Researcher: What surface of the target does the binder cover?

Modeller: The target is a DUF1579 domain-containing protein from Anaerolineae. The binder lies across a methionine-rich loop, a proline-rich loop and a loop bearing tryptophan and histidine, with aromatic side chains from the strands between them. All structures and outcomes here are computed predictions, untested by experiment.

Researcher: The target sequence is MANNNLNTLEQLSGTWTGTNRLWMMPTDPALESPTTLTISTAAQDKFALWRYTWIYDGDPKEGLLLFSRRPQAGKVQAAWIDSWHMDTVMMVMEGTVDAGGRVSLLGHYAAPPGPDWGWRIELEAPSGTSVRLLMFNITPDGEAYPAVEAVYGRA

The starting design, an 88-residue minibinder, is QELKTFSKEEVKDEIRKLFEKYKNKNNKKTITEKQVKSMAKSIMKFIKVKYGDKDLDSDEVTTTDDELLTAIRMIFGNAGYAFVDENN

This is the structural model for those sequences.
Amino acid sequence: MANNNLNTLEQLSGTWTGTNRLWMMPTDPALESPTTLTISTAAQDKFALWRYTWIYDGDPKEGLLLFSRRPQAGKVQAAWIDSWHMDTVMMVMEGTVDAGGRVSLLGHYAAPPGPDWGWRIELEAPSGTSVRLLMFNITPDGEAYPAVEAVYGRA
Amino acid sequence: QELKTFSKEEVKDEIRKLFEKYKNKNNKKTITEKQVKSMAKSIMKFIKVKYGDKDLDSDEVTTTDDELLTAIRMIFGNAGYAFVDENN
């Protein structure tokens, strides 16, 4: 069985298309839009670059996730930007890769009063023909709520 | 724990409407605590007008400012808003 971890993402380089789902609040109907994803590497293969598009209220949006390939000492470092979710702010994230190759990244943002909120991004390639990008909003009490699901097939 | 403000579709619709109105009226993606509290008060007023005092014991109607503030912060946070002091 093929290993779908980050070290095998070289088979996944290229262009993917799919459906983006956004939940603005828990239990809302998802707002769906078409999405494209380009997977490539950067810095002489030391990083993976996931660049995607989506649509909000008829307007094009885009995002970019840069993260460690083959992380030293088992830790993944990442930076995330998105023209809607992040405006002009970059989220610096840290995470892990599990035995199945699933990447889980955690960052934080301020929404005073009170402690910071969390934001979790999960990257999955359950087969060589499917890629998933998941995002969760995490309240200061630690409750995680789905915010984004993008599911991709090969273009 | 689940936020009770999400158990009633009409309340959620009103929160989304206030978010879109604010977004369309303001070029900067900033919001203050005073503005968030003002939106929560507007939603509480909507709940009172729509439902009156009936169903105060219902799981379908939020009864706390804290739940509304959390929902409002969540939708603005998802949309990339910076929460700033009153002086911007």
């Amino acid at each position: 069985m093929a290993n779908n971890n980050l070290n095998t993402l070289e088979q996944l380089s290229g262009t993917w298309t799919g459906t983006n789902r956004l939940w603005m609040m828990p239990t809302d109907p998802a707002l769906e839009s078409p999405t494209t994803l380009t997977i490539s590497t950067a810095a002489q293969d030391k990083f993976a670059l996931w660049r995607y598009t989506w649509i909000y209220d008829g307007d094009p949006k885009e995002g970019l996730l840069l993260f460690s390939r083959r992380p030293q000492a088992g830790k993944v470092q990442a930076a995330w930007i998105d023209s809607w979710h992040m405006d002009t702010v970059m989220m610096v994230m840290e995470g892990t890769v599990d035995a199945g190759g699933r990447v889980s990244l955690l960052g934080h943002y301020a929404a005073p009063p009170g402690p910071d909120w969390g934001w979790r991004i999960e990257l999955e390639a359950p087969s060589g023909t499917s890629v998933r990008l998941l995002m969760f909003n995490i309240t200061p009490d630690g409750e995680a709520y789905p915010a984004v699901e993008a599911v991709y097939g090969r273009a | 724990q689940e936020l009770k403000t999400f158990s009633k579709e009409e309340v959620k619709d009103e929160i989304r409407k206030l978010f879109e109105k604010y977004k369309n009226k303001n070029n900067k993606k900033t919001i203050t605590e005073k503005q968030v509290k003002s939106m929560a008060k507007s939603i509480m007023k909507f709940i009172k007008v729509k439902y009156g005092d009936k169903d105060l014991d219902s799981d379908e109607v939020t009864t706390t400012d804290d739940e509304l503030l959390t929902a409002i912060r969540m939708i603005f946070g998802n949309a990339g808003y910076a929460f700033v002091d009153e002086n911007n």

The first step is Phe6→Leu, in the binder's first strand. How does it fare?

Modeller: It is a predicted loss. Phe6 rests against the target's Met25 and Pro26, and its backbone hydrogen-bonds to Thr27. Leucine keeps no lasting contact, and the salt bridge from binder Lys23 to target Asp57 also goes. Hydrophobicity alone seems insufficient here.

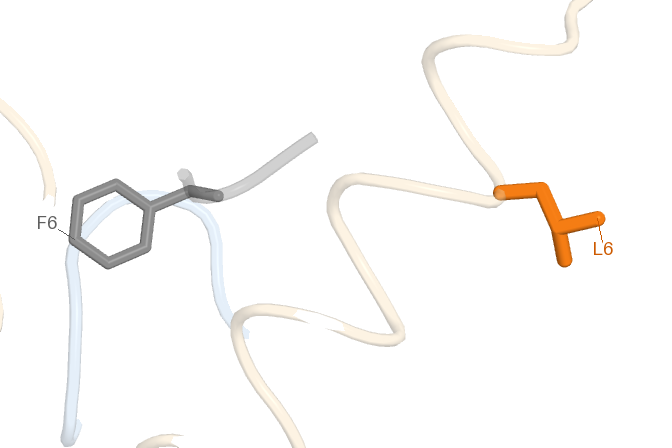
Phe6→Leu, with the old binder overlaid on the new pose, the old side chain gray and the new orange; target residues, blue in close-ups, are too distant to appear. The close-ups each come from a single predicted structure, whose polar contacts are dashed; a bond that most other predictions lack is treated as absent in the text.

Researcher: And Phe6→His?

Modeller: Predicted affinity falls sharply. Histidine also loses hold of the target, and binder Arg16 leaves target Met25, although a little new packing appears elsewhere. Taken with leucine, this suggests that the site suits a ring that is both large and nonpolar.

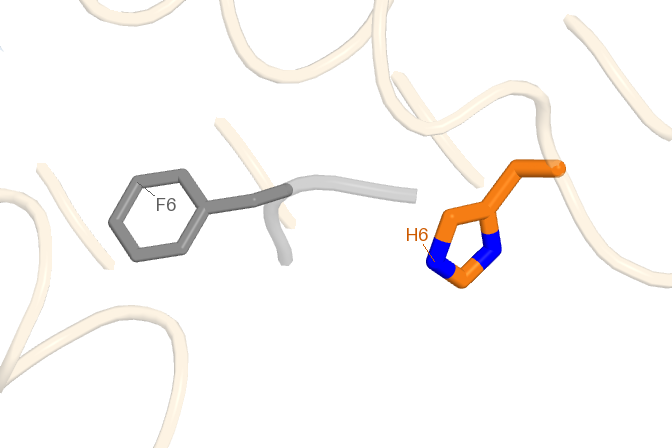
Phe6→His, with the old binder overlaid on the new pose and no target residue near enough to draw.

Researcher: What about Phe83→Val, in the loop after the binder's third helix?

Modeller: That is a large predicted loss, with no reliable pose. Phe83 lies against the target's Ala111 and Pro112. Aromatic rings stack well on proline, and valine is probably too short to reach that surface.

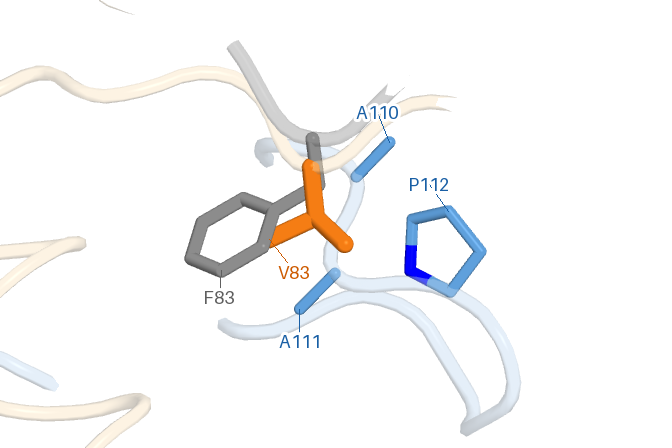
Phe83→Val beside target Ala110, Ala111 and Pro112.

Researcher: What does Glu20→His do in the first helix?

Modeller: The modelled interface deteriorates. Glu20 hydrogen-bonds to target Tyr56, though it sits near the like charge of Asp57. Histidine removes that repulsion but only grazes Tyr56, and the salt bridges from binder Lys12 and Lys23 disappear. New contacts with the target's proline-rich loop apparently fail to compensate.

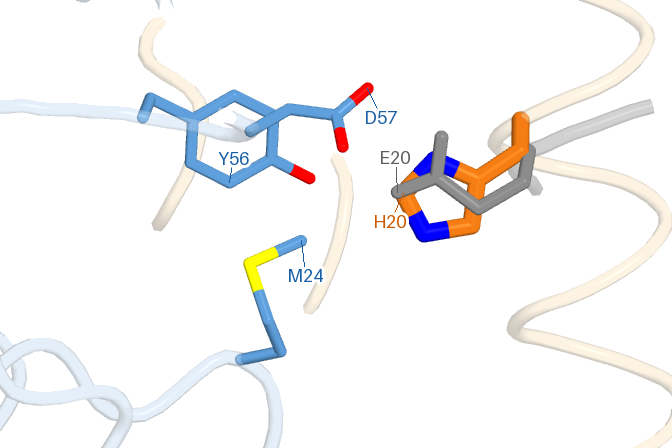
Glu20→His with target Met24, Tyr56 and Asp57.

Researcher: How does Ile75→Thr, in the third helix, compare with the running best?

Modeller: It is a far poorer predicted binder, and its placement is uncertain. Ile75 nestles against the target's Met24 and Met25. Threonine keeps the branched shape but is smaller and carries a hydroxyl, probably a poor match for two greasy methionines.

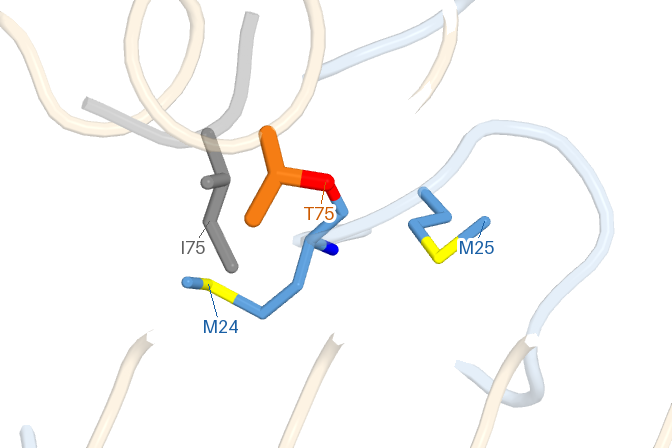
Ile75→Thr next to target Met24 and Met25.

Researcher: And Ile15→Glu, in the first helix?

Modeller: The replacement is predicted to weaken binding greatly, and no trustworthy pose emerges. Ile15 also leans on target Met25. Glutamate would put a charge against that nonpolar side chain, and might disturb the binder's own packing too.

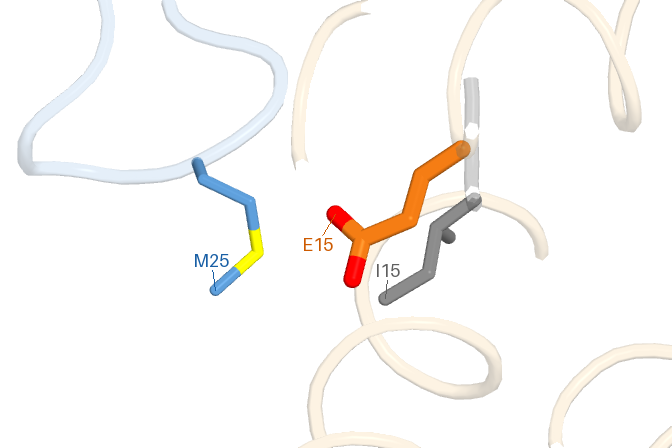
Ile15→Glu near target Met25.

Researcher: What happens with Tyr81→Phe, in the loop after the third helix?

Modeller: Predicted affinity falls. Neither residue makes lasting contact with the target, so direct contacts do not explain it. Elsewhere, binder Lys23 loses its salt bridge and binder Arg73 leaves target Pro113, so the missing hydroxyl may matter indirectly.

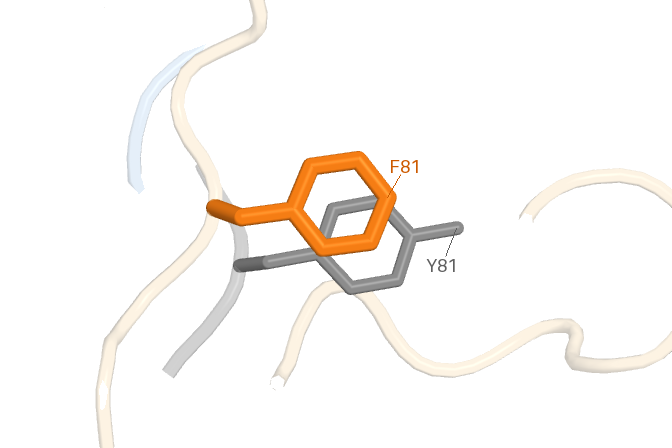
Tyr81→Phe, with no target residue close enough to show.

Researcher: What does Ile75→Lys give?

Modeller: A large predicted loss, without a dependable pose. Lysine has a long hydrocarbon stem, but its charged tip is presumably unwelcome where isoleucine meets the target's Met24 and Met25.

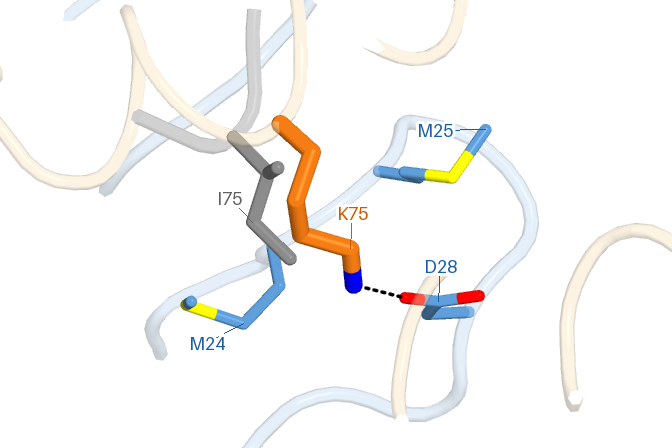
Ile75→Lys with target Met24, Met25 and Asp28.

Researcher: And Ile75→Trp?

Modeller: The modelled interface deteriorates severely, and again the pose is doubtful. Tryptophan is largely nonpolar, so size and shape seem to matter as well. Its rigid double ring may not fit the space isoleucine fills against the methionines.

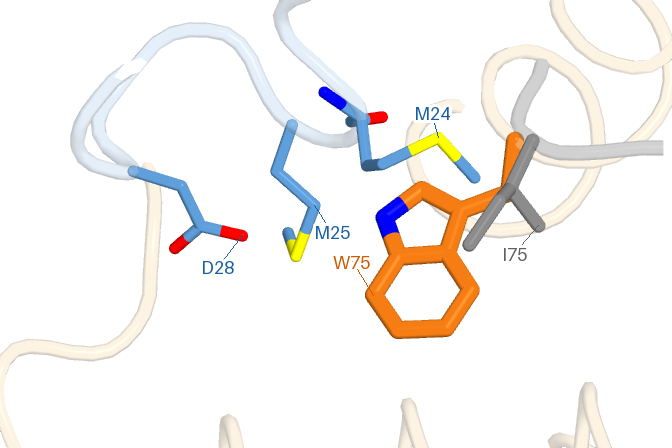
Ile75→Trp with target Met24, Met25 and Asp28.

Researcher: What about Ile75→Glu?

Modeller: It too is a much poorer predicted binder, with no convincing placement. Smaller and polar, bulky, positive and negative side chains all do badly here. I infer that the target's methionine pair prefers a medium-sized aliphatic partner.

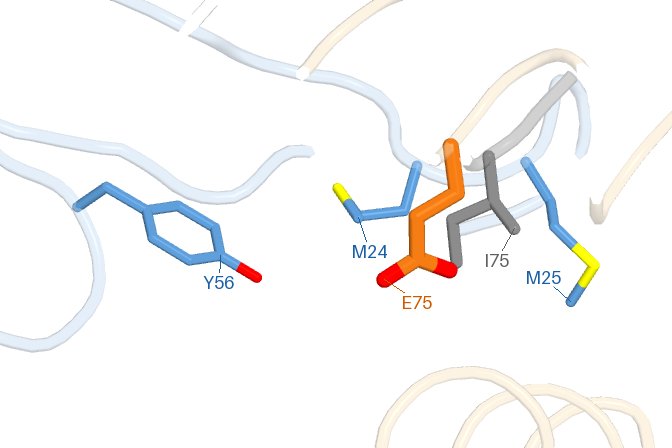
Ile75→Glu with target Met24, Met25 and Tyr56.

Researcher: How does Gly77→Trp fare, in the same helix?

Modeller: It is a predicted gain and becomes the running best. Gly77 only brushes the target's His85 and Tyr109. Tryptophan packs against both, along with Met86, Met91 and Trp119, and its backbone hydrogen-bonds to His85. The indole appears to fill a hollow of aromatic and methionine side chains that glycine leaves empty. That seems to outweigh binder Phe19 leaving target Met24 and binder Glu20 losing its hydrogen bond.

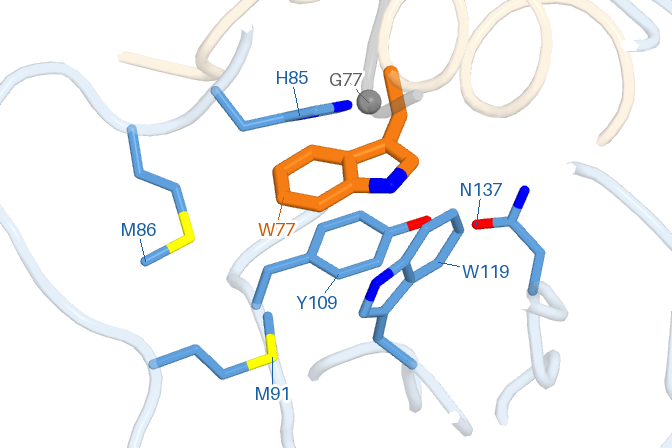
Gly77→Trp among target His85, Met86, Met91, Tyr109, Trp119 and Asn137.

Researcher: With Trp77 carried forward, what does Met74→Leu do, about a turn earlier?

Modeller: Predicted affinity is essentially unchanged, so the running best keeps methionine. Leucine preserves the packing on target Pro26, Trp117 and Tyr145 and adds Asn137, while binder Glu33 and Lys37 slip off the proline-rich loop. In this pose, either nonpolar side chain seems adequate.

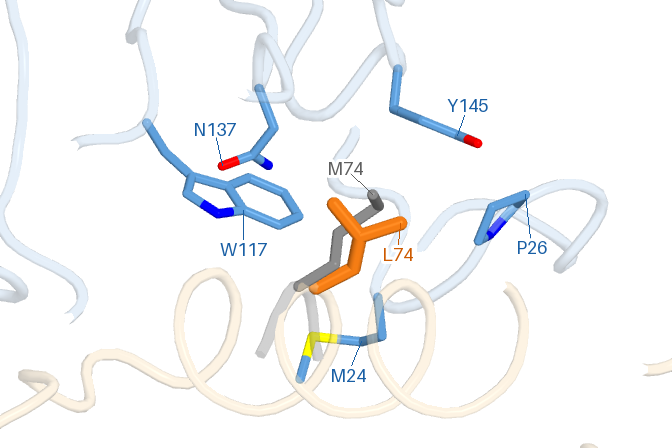
Met74→Leu with target Met24, Pro26, Trp117, Asn137 and Tyr145.

Researcher: And Lys12→Gly, in the first helix?

Modeller: This step is predicted to weaken binding. Lys12 lies along target Met25, hydrogen-bonds to Thr27 and forms a salt bridge with Asp28. Glycine retains only a faint touch on Met25, and binder Trp77 loses its backbone hydrogen bond. Glycine may also loosen the helix.

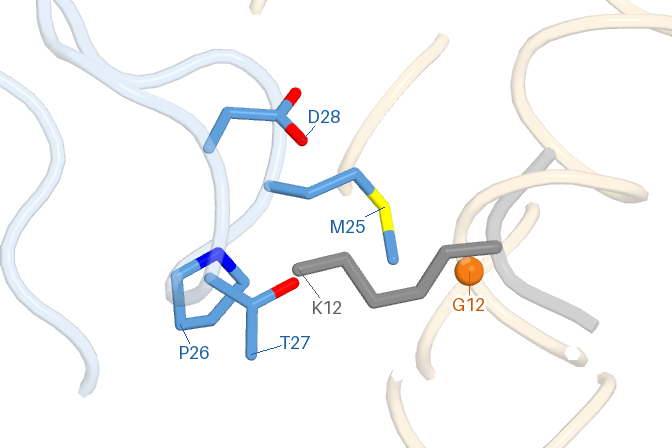
Lys12→Gly beside target Met25, Pro26, Thr27 and Asp28.

Researcher: What about Gly80→His, just past the third helix?

Modeller: There is no clear predicted gain or loss, and the running best stands. Gly80 skims the target's Trp84 and His85, whereas histidine settles against Trp84. The pose shifts, with binder Ser42 and Lys45 taking over from Lys12 at target Asp28 and Thr27. The exchange looks roughly even.

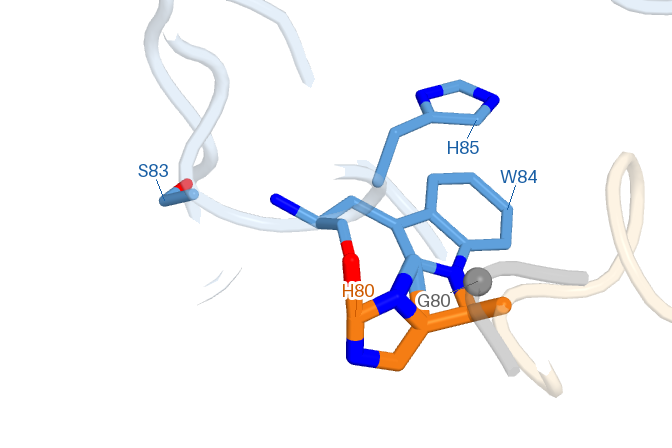
Gly80→His with target Ser83, Trp84 and His85.

Researcher: How does Leu69→Phe do, in the third helix?

Modeller: It is a poorer predicted binder. Leu69 is only lightly in touch with target Pro113, and the larger ring makes no lasting contact. Binder Phe19 regains target Met24 while binder Leu3 leaves target Tyr145. These small changes give no clear explanation.

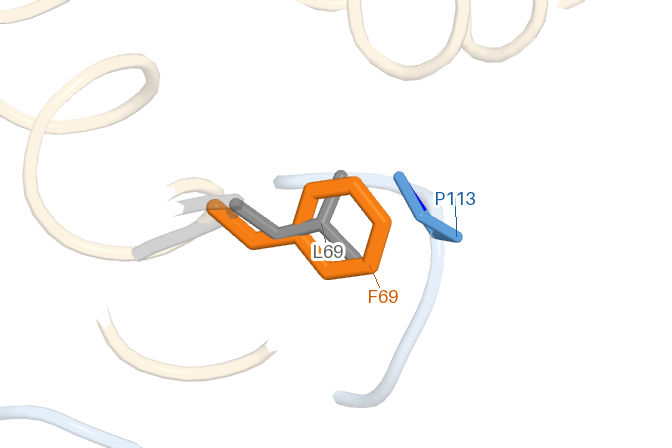
Leu69→Phe near target Pro113.

Researcher: And Arg73→Glu, a turn further along?

Modeller: The modelled interface improves, making this the running best. Arg73 hydrogen-bonds to the backbone of target Ala111 and Pro113, and lies against those residues and Trp117. Glutamate keeps the packing on Ala111 and Trp117 and hydrogen-bonds to the latter, plausibly through the indole NH.

The pose shifts too. Binder Lys21 and Tyr22 reach target Pro112, and binder Ser42 bonds to target Asp28 as Lys12 lets go. The shorter side chain may make room for this arrangement, so the gain need not come from the new hydrogen bond alone.

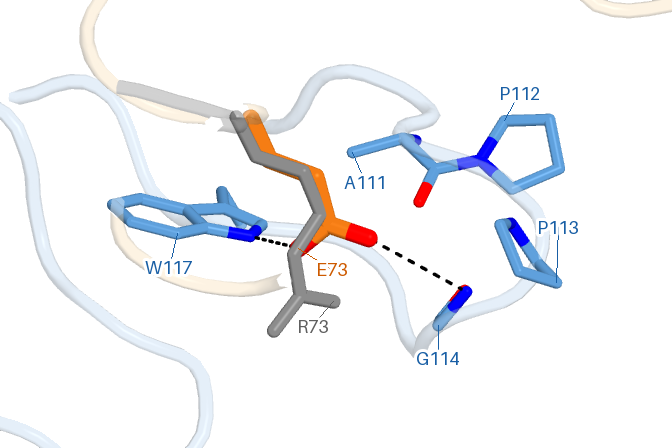
Arg73→Glu with target Ala111, Pro112, Pro113, Gly114 and Trp117.

Researcher: With Trp77 and Glu73 both in place, what does Met74→Leu do?

Modeller: Now predicted affinity falls, so methionine stays. In the running best, Met74 touches target Met25 as well as Pro26, Trp117, Asn137 and Tyr145. Leucine misses Met25, and the pose shifts, restoring binder Lys12's contacts while Lys21, Tyr22 and Ser42 lose their new ones. Methionine's reach and flexibility seem to support the newer pose, which would explain why the same replacement is neutral before Glu73.

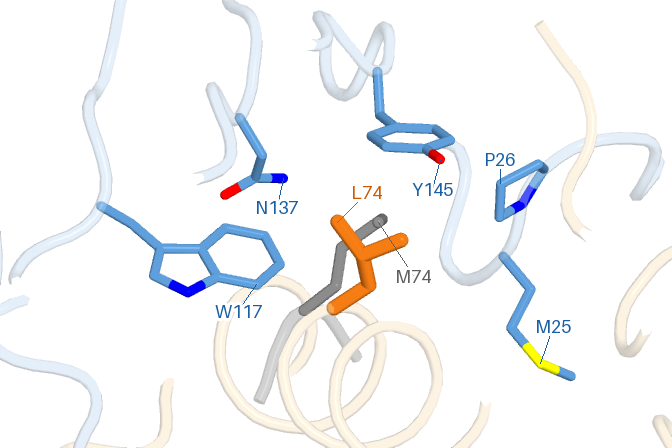
Met74→Leu with target Met25, Pro26, Trp117, Asn137 and Tyr145.

Researcher: Which design is best overall?

Modeller: The one carrying Arg73→Glu/Gly77→Trp. It is a far better predicted binder than the start, and its interface is modelled with confidence.

Its sequence is QELKTFSKEEVKDEIRKLFEKYKNKNNKKTITEKQVKSMAKSIMKFIKVKYGDKDLDSDEVTTTDDELLTAIEMIFWNAGYAFVDENN

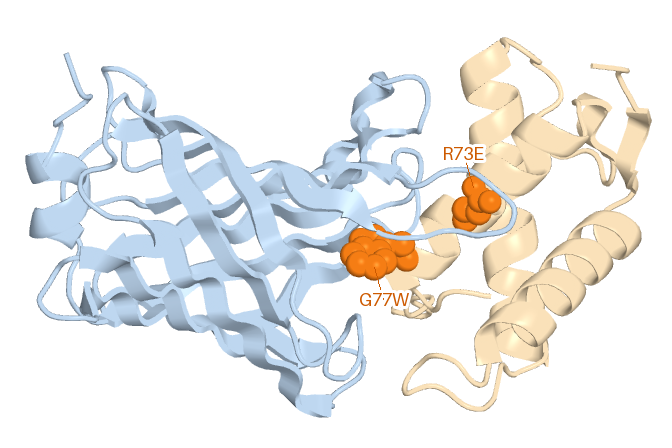
The final complex, with the target pale blue, the binder pale orange and the side chains that differ from the start as orange spheres.

Researcher: So what does this target want from a binder?

Modeller: The predictions favor an interface centered on the binder's third helix. Position 77 suits a large aromatic, with tryptophan reaching target Trp80, His85, Met86, Met91, Tyr109 and Trp119. Position 75 suits isoleucine against target Met24 and Met25, and position 74 a flexible methionine spanning target Met25 to Tyr145. At position 73, glutamate is preferred to arginine beside target Trp117. Binder Asn78 adds hydrogen bonds to target Asn137 and the nearby backbone, though no step tests it.

Around that core, the modelled binder presents rings to the target's prolines, with Phe83 and Tyr22 on Pro112 and Phe46 on Pro26. Polar side chains line the rim, where binder Ser42 meets target Asp28 and binder Lys50 pairs with target Glu143.

The predictions argue against polarity, charge or extra bulk at binder position 75, a charge at 15, and smaller side chains at 6 and 83. They also favor keeping Lys12, Glu20, Leu69 and Tyr81 over the replacements tried. Those preferences all come from before Arg73→Glu moves the binder, and as position 74 shows, a residue needs judging in the pose it will occupy.